Interviewer: What chemical problem does this site on an Actinomycetes methyltransferase pose?

Designer: Its helices and loops mix aromatic rings and small hydrophobic side chains with hydroxyls and charges. A binder has to cover the greasy parts without burying polar groups unpaired. All structures and binding effects discussed here are computed, not measured.

Interviewer: The target is: MAGVYMPVSRRCGELLYTLVRATRPETVVEFGTSYGISTLYLAAAVRDNGTGHIVTTELSAVKLAAASANLAAAGVAEFVTLLGGDARDTLADVTGPVGFLLLDGWKDLYLPVLRLLEPVLSPGALVLADDLDFPELAGYLAHVRDPRNGYAGVSFPVDDGMELSCRV

The starting nanobody, numbered sequentially along its chain, is: QVQLVESGGGLVQAGGSLRLSCAASGILVRNYDVGWYRQAPGKERELVAGIDSEYDRTYYADSVKGRFTISRDNAKNTVYLQMNSLKPEDTAVYYCAAEKLGPDYPKYWGQGTQVTVSS

Predicted structure:
Amino acid sequence: MAGVYMPVSRRCGELLYTLVRATRPETVVEFGTSYGISTLYLAAAVRDNGTGHIVTTELSAVKLAAASANLAAAGVAEFVTLLGGDARDTLADVTGPVGFLLLDGWKDLYLPVLRLLEPVLSPGALVLADDLDFPELAGYLAHVRDPRNGYAGVSFPVDDGMELSCRV
Amino acid sequence: QVQLVESGGGLVQAGGSLRLSCAASGILVRNYDVGWYRQAPGKERELVAGIDSEYDRTYYADSVKGRFTISRDNAKNTVYLQMNSLKPEDTAVYYCAAEKLGPDYPKYWGQGTQVTVSS
């Protein structure tokens, strides 16, 4: 956290590590693996907790192959189930309990993916949504900010803005 | 109508080089993740190199790393695969494929170009 030379993604990665270490979730779900950089931070936290497992999903075959290689090279592949395909399909059979959900994939799918996983979110589960600068997220934000929907949360200015929500 | 047309294949001696081209029409390659795949007779099609649309980050299979280079020329709407230090094991039909980020967009395939590496 000290250097101004750190990439913006590194600060986000340190946040992910800290939240997973603190919450010690049985299941971590990541929507949007990309090249697996955030996945490495999540996996390091699960490893260091001594408990938990990550399910991560990515649509792009090119990114999926790169993420698989990065996880293997870092020696954390044993903590990660990497799924290829549309998140609405790949995450349909997640049984939970899900204690941490990272939303960083295709923006139109944040709310559908959240709704798919809501039945298996544990009490106190954290949902972190990245890249808030997209108008496609208005529906997602309206959902998690409406107290009738069972979330308490906060926005804060890491990267392009993040929304952190806690299942209450 | 979207078309991906591969060219540049052929017969080459081991140790030689070829440059494959994937020329696109009906899409802009800058908006797509593009992969080069190969399929040898009796084998499954495998991804050997890829370039993403967002950051031009590249992927290479271990079997080709250090020998193959993928690149994109947006002005020509074309993706290239420079193949150096070719081995007989690289003999295959090579295909390019383009996919856009988002679950509702189709994946497009070229018809393939044959690469044959003789010893």

The first design is D33H+G50L+P103R. What do those binder residues touch?

Designer: Asp33, in CDR1, hydrogen-bonds to target Ser60 and forms a salt bridge with target Lys63. Gly50, in CDR2, grazes target Val62, and Pro103, in CDR3, rests on target Trp106. Predicted binding is greatly reduced, with no reliable pose. Lost charge pairing or added bulk could be responsible.

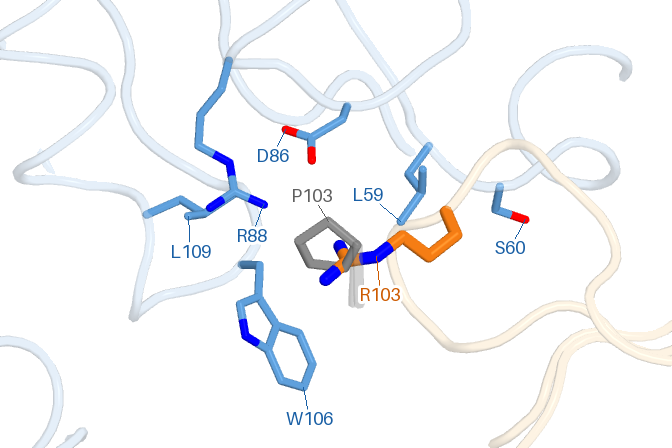
P103R is overlaid on the baseline pose near target Arg88 and Trp106, with the old side chain gray, the new orange and target residues blue. Each close-up shows one of several predicted models, with close polar atoms joined by dashes; the description keeps to bonds found in a majority of the models.

Interviewer: D33N+I51S changes Asp33 again, along with Ile51, which brushes target Val62.

Designer: The pair is predicted to weaken binding sharply, and placement becomes uncertain. Asparagine cannot form a salt bridge, but serine may also undermine the nanobody's own packing.

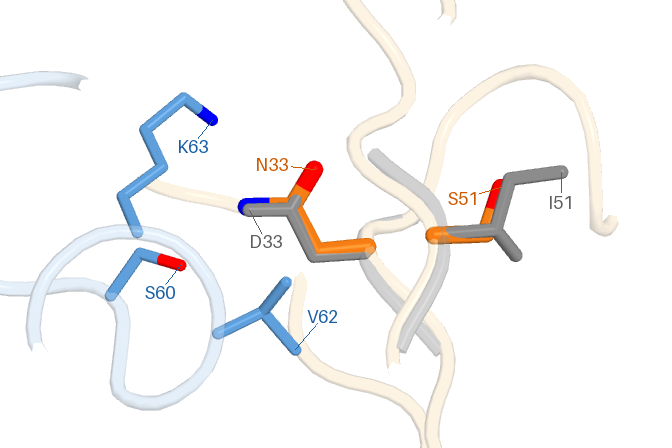
D33N+I51S is overlaid on the baseline pose beside target Ser60, Val62 and Lys63.

Interviewer: What about G35V? The binder's Gly35 only just reaches target Val62.

Designer: It is expected to reduce affinity, and no dependable pose emerges. There may be little room for a side chain.

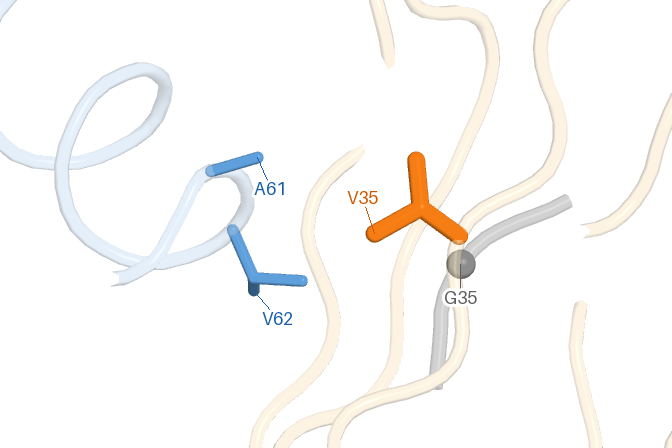
G35V is shown with target Ala61 and Val62.

Interviewer: And D33E+E99L+L101K?

Designer: Besides Asp33, this alters CDR3. Glu99 hydrogen-bonds to target Ser60 and the Ala61 backbone, while Leu101 lies against target Ser60, Lys63 and Trp106. Predicted binding is much reduced, leaving the pose unresolved. Swapping polar and greasy character probably mismatches both CDR3 positions.

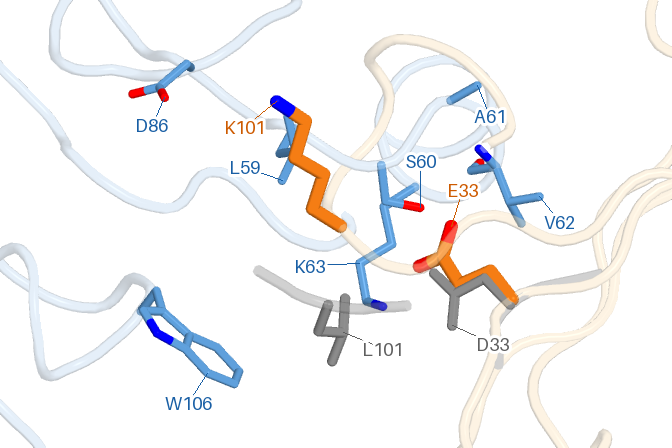
L101K and D33E are overlaid on the baseline pose near target Ser60, Lys63 and Trp106.

Interviewer: E99K+P103F replaces that hydrogen-bonding glutamate and the proline on target Trp106.

Designer: Together they are predicted to impair binding severely, with no trustworthy placement. Lysine cannot accept a backbone hydrogen bond, and phenylalanine may crowd the loop.

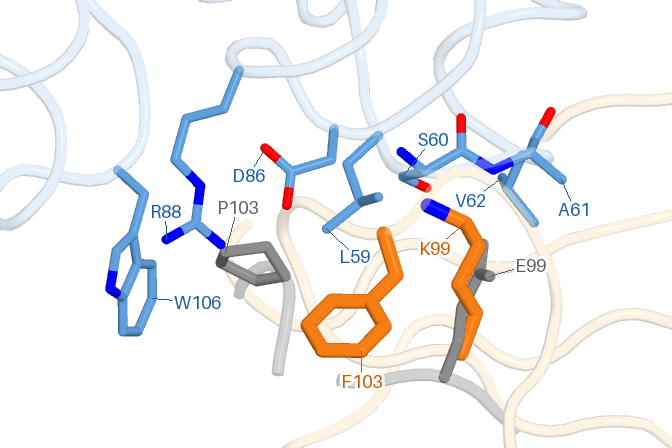
P103F and E99K are overlaid on the baseline pose near target Ser60, Ala61 and Trp106.

Interviewer: G35F puts a ring where glycine skims target Val62.

Designer: That is expected to reduce affinity greatly, again without a settled pose. Phenylalanine fares worse than valine, consistent with a cramped space.

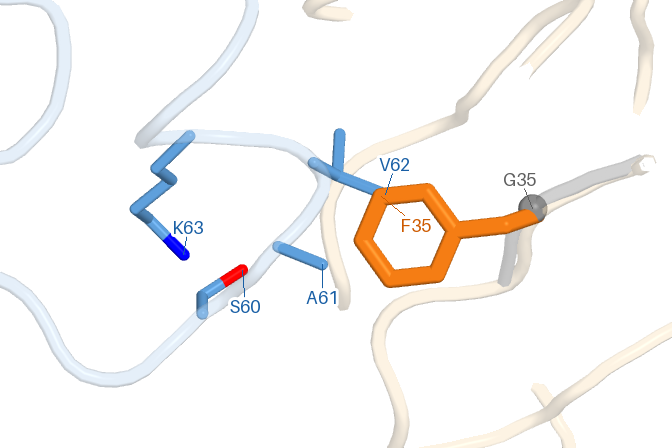
G35F is overlaid on the baseline pose beside target Ala61 and Val62.

Interviewer: How does D33S+R57H+Y59L fare?

Designer: Along with Asp33, it changes CDR2, where Arg57 leans on target Tyr35 and Tyr59 covers target Ala65 and Ala66. Predicted binding is far weaker and the pose unclear. Shorter side chains may fall short of their partners, though no single substitution can be blamed.

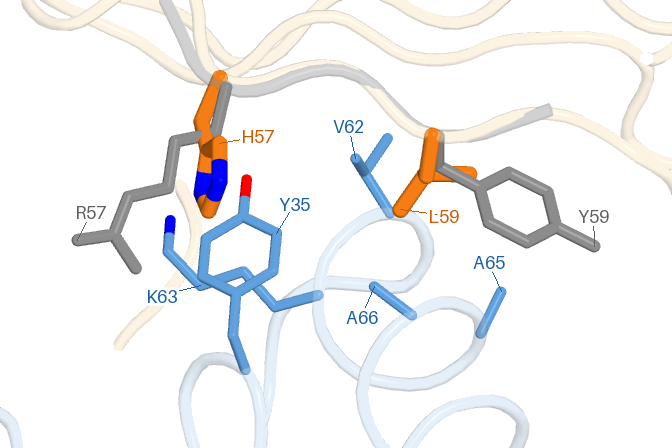
R57H and Y59L are overlaid on the baseline pose near target Tyr35, Ala65 and Ala66.

Interviewer: E99D keeps the acid facing target Ser60 and Ala61.

Designer: It is predicted to impair binding heavily, and no convincing pose remains. Aspartate is one methylene shorter, so reach probably matters as well as charge.

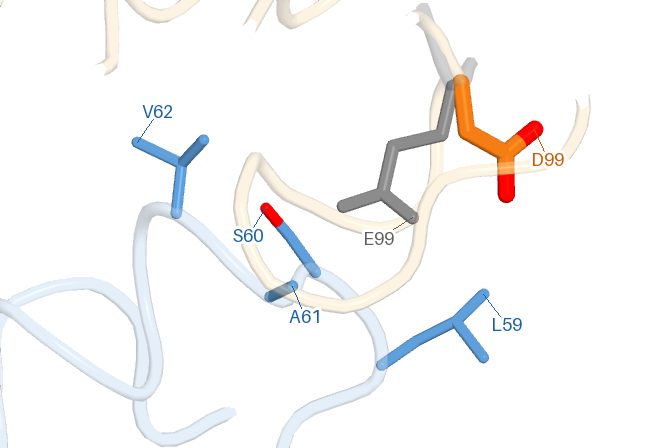
E99D is overlaid on the baseline pose beside target Ser60 and Ala61.

Interviewer: What happens with G102I, where the CDR3 glycine lightly touches target Leu59 and Trp106?

Designer: Predicted binding is strongly reduced, with placement in doubt. Despite the greasy neighbors, the loop may need glycine's small size or backbone freedom.

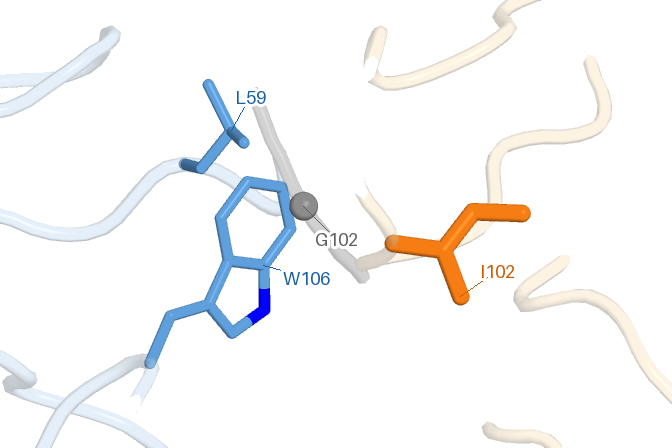
G102I is shown with target Leu59 and Trp106.

Interviewer: P103V changes only the proline against target Trp106.

Designer: This is predicted to weaken binding greatly and yields no reliable pose. Valine is similar in size and also hydrophobic, so proline's ring probably helps shape the loop.

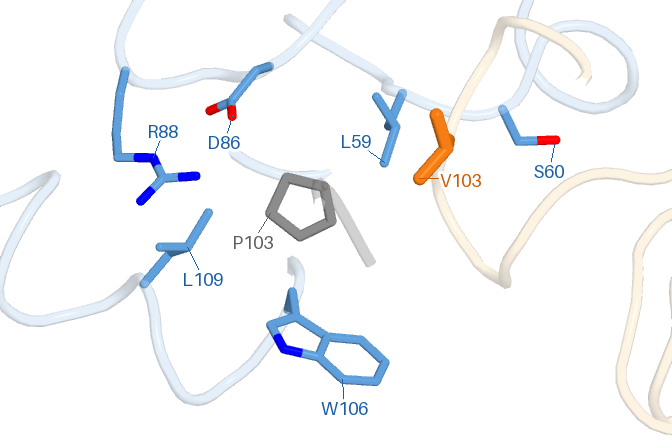
P103V is overlaid on the baseline pose near target Arg88, Trp106 and Leu109.

Interviewer: In N31D+R57M, Asn31 has no lasting target contact, and Arg57 lies on target Tyr35.

Designer: The design is predicted to improve binding and becomes the baseline. Met57 touches both target Tyr5 and Tyr35, while Asp31 finds no steady partner, and Asp33's salt bridge drops out of this model. A flexible, uncharged chain plausibly suits the rings, but the two substitutions share the credit.

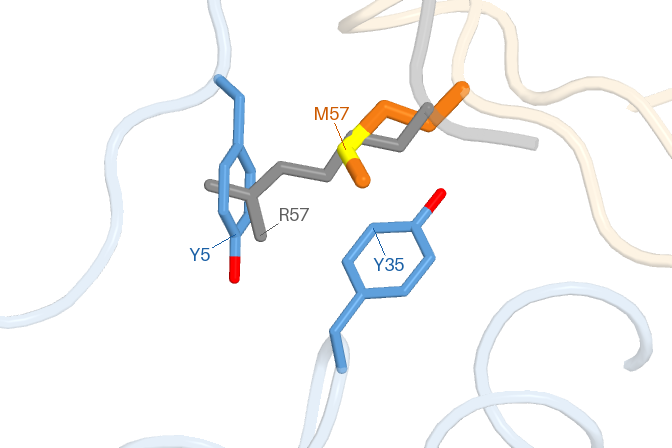
R57M is shown with target Tyr5 and Tyr35.

Interviewer: What does D52F+P103A do on that baseline?

Designer: Asp52, in CDR2, hydrogen-bonds to target Tyr35 and contacts Lys63; Pro103 still meets target Trp106. Predicted binding is greatly reduced, and the pose is undetermined. Losing the hydrogen bond, the proline's rigidity or both could explain it.

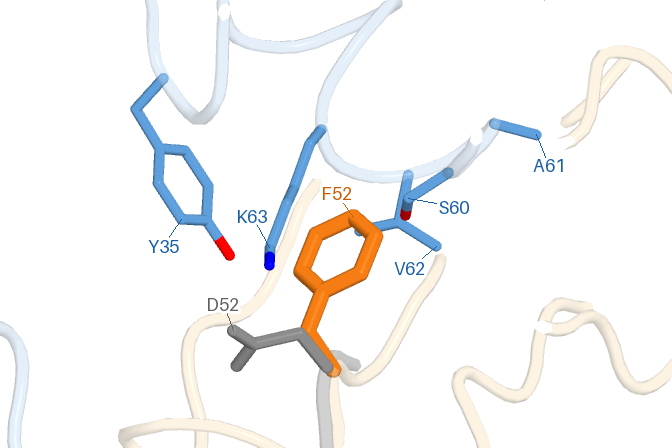
D52F is overlaid on the baseline pose near target Tyr35 and Lys63.

Interviewer: Consider V34T+Y55W. Val34 grazes target Val62, and Tyr55 nestles against target Val4, Tyr5, Met6 and Tyr35.

Designer: The pair is expected to reduce affinity sharply, with no credible placement. The old contacts offer no clear reason.

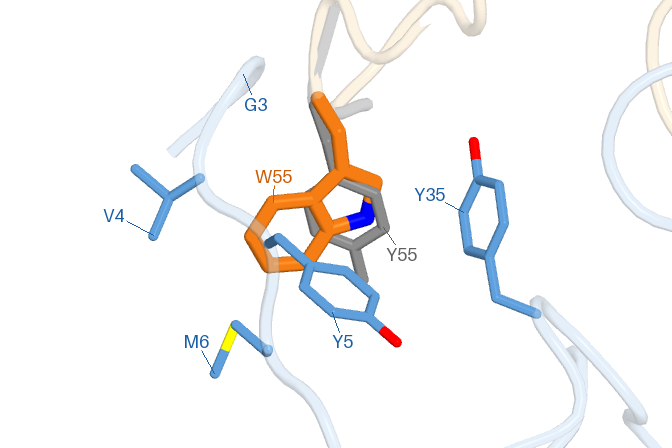
Y55W is overlaid on the baseline pose near target Val4, Tyr5, Met6 and Tyr35.

Interviewer: And V34T+Y55W+P106K? The binder's Pro106 makes no steady target contact.

Designer: This combination is expected to enhance affinity, and all three carry forward. Trp55 hydrogen-bonds to the backbone of target Val4 and sits against Val4, Tyr5 and Tyr35, while Thr34 still skims target Val62. Only P106K separates this design from the previous one, yet Lys106 has no stable partner. It may act through CDR3's shape; the contacts don't explain the reversal.

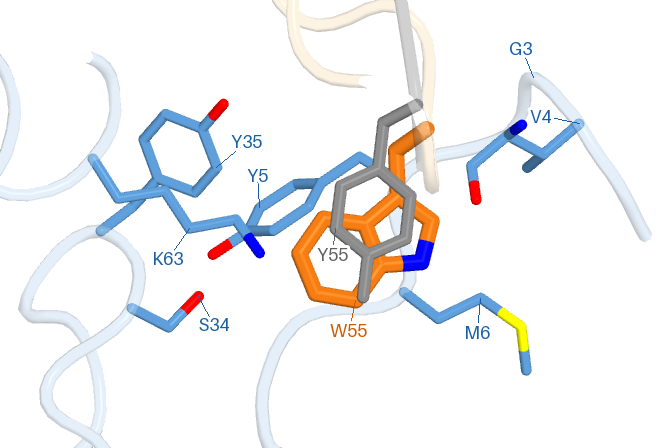
Y55W is shown with target Val4, Tyr5 and Tyr35.

Interviewer: K100L changes a CDR3 lysine with no persistent target contact.

Designer: It is predicted to strengthen binding and joins the baseline. Leu100 makes no lasting contact either, but neighboring Glu99 now also presses against target Ala61. The effect is probably indirect, through how the loop settles.

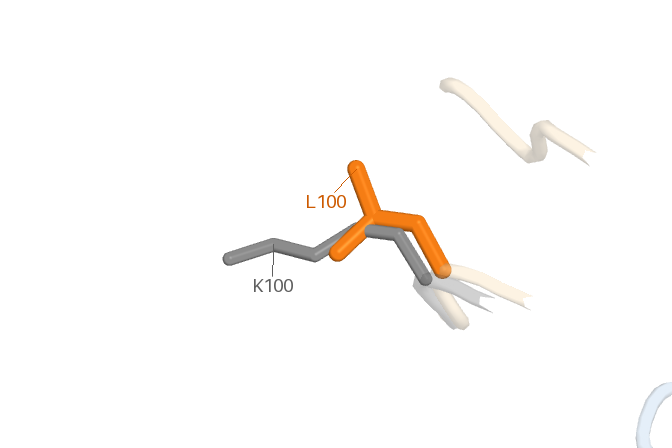
K100L is shown with no target residue close enough to draw.

Interviewer: What about E99W+L101F+Y105I?

Designer: Glu99 holds target Ser60 and Ala61, Leu101 contacts target Leu59, Ser60 and Trp106, and Tyr105 rests on target Leu59. Predicted binding is far weaker, with no dependable pose. Larger rings may overcrowd this patch, and the glutamate's hydrogen-bond acceptor is gone.

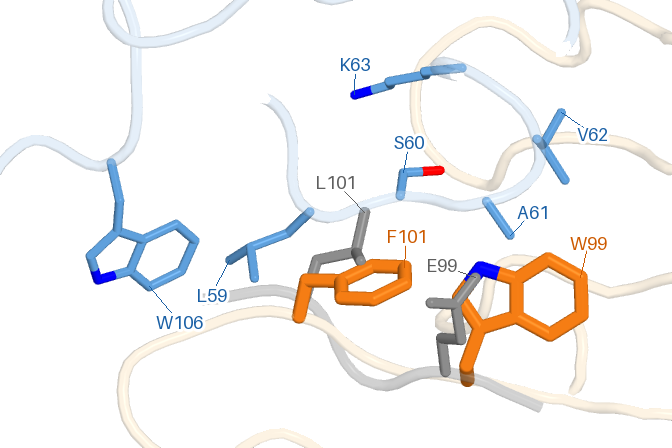
L101F and E99W are shown with target Leu59, Ser60, Ala61 and Trp106.

Interviewer: D31S+Y59R+Y105S replaces the unpartnered Asp31 and the tyrosines covering the target's alanines and Leu59.

Designer: It is predicted to impair binding severely, leaving placement uncertain. Charged or small polar side chains probably cover those nonpolar surfaces poorly, though their effects aren't separated.

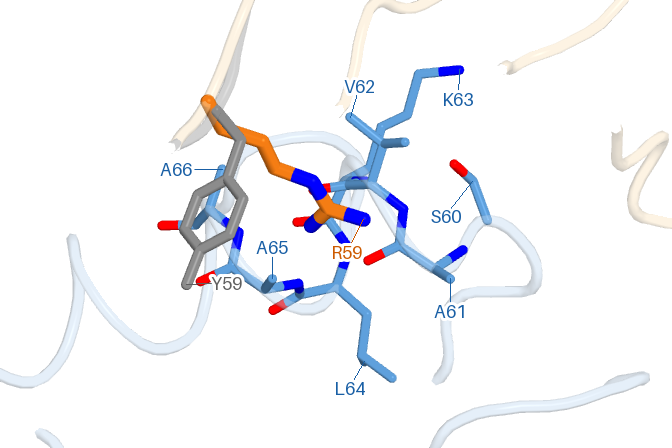
Y59R is overlaid on the baseline pose near target Ala65 and Ala66.

Interviewer: And I51D, at the isoleucine brushing target Val62?

Designer: Predicted binding is greatly reduced. Asp51 keeps that faint contact, but Asp52 loses target Lys63, and Trp55 leaves target Tyr35 while gaining Met6. This position usually faces into a nanobody, so a charge there may distort CDR2.

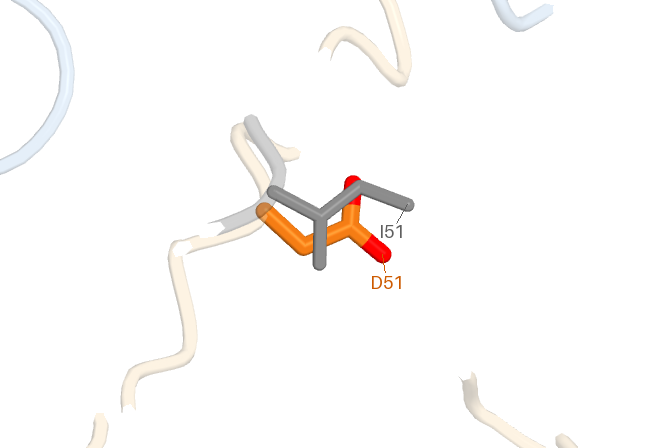
I51D is shown with no target residue close enough to draw.

Interviewer: Which design is best overall?

Designer: The one carrying N31D+V34T+Y55W+R57M+K100L+P106K is predicted to bind far better than the start, with a confidently modelled interface.

Its sequence is: QVQLVESGGGLVQAGGSLRLSCAASGILVRDYDTGWYRQAPGKERELVAGIDSEWDMTYYADSVKGRFTISRDNAKNTVYLQMNSLKPEDTAVYYCAAELLGPDYKKYWGQGTQVTVSS

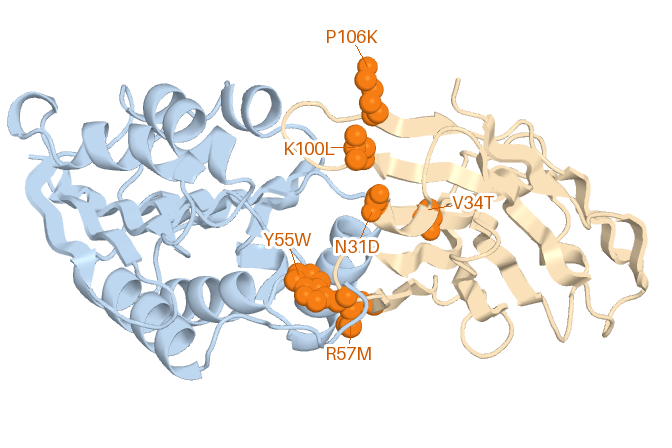
The final complex shows the target in pale blue, the binder in pale orange and side chains that differ from the start as orange spheres.

Interviewer: What does this target want from a binder?

Designer: The predictions favor acids around its polar groups. In the final model, binder Asp33 and Glu54 form salt bridges with target Lys63, Asp33 hydrogen-bonds to target Ser60, and Asp52 to target Tyr35. Position 99 needs glutamate's length, apparently to reach the target's Ala61 backbone.

They also favor hydrophobic cover: binder Trp55 and Met57 on target Tyr5 and Tyr35, Tyr59 on the target's alanines, and Leu101 and Tyr105 on target Leu59. Binder Pro103 is worth keeping; it now meets target Asp108 and Leu109, and its backbone hydrogen-bonds to target Arg88. Off the interface, Leu100 is favored, as is Lys106 alongside Thr34 and Trp55.

The predictions argue against bulk at binder Gly35 or Gly102, an acid at position 51, and shortening Glu99. Every design replacing Asp33 also fares badly, though that substitution never comes alone.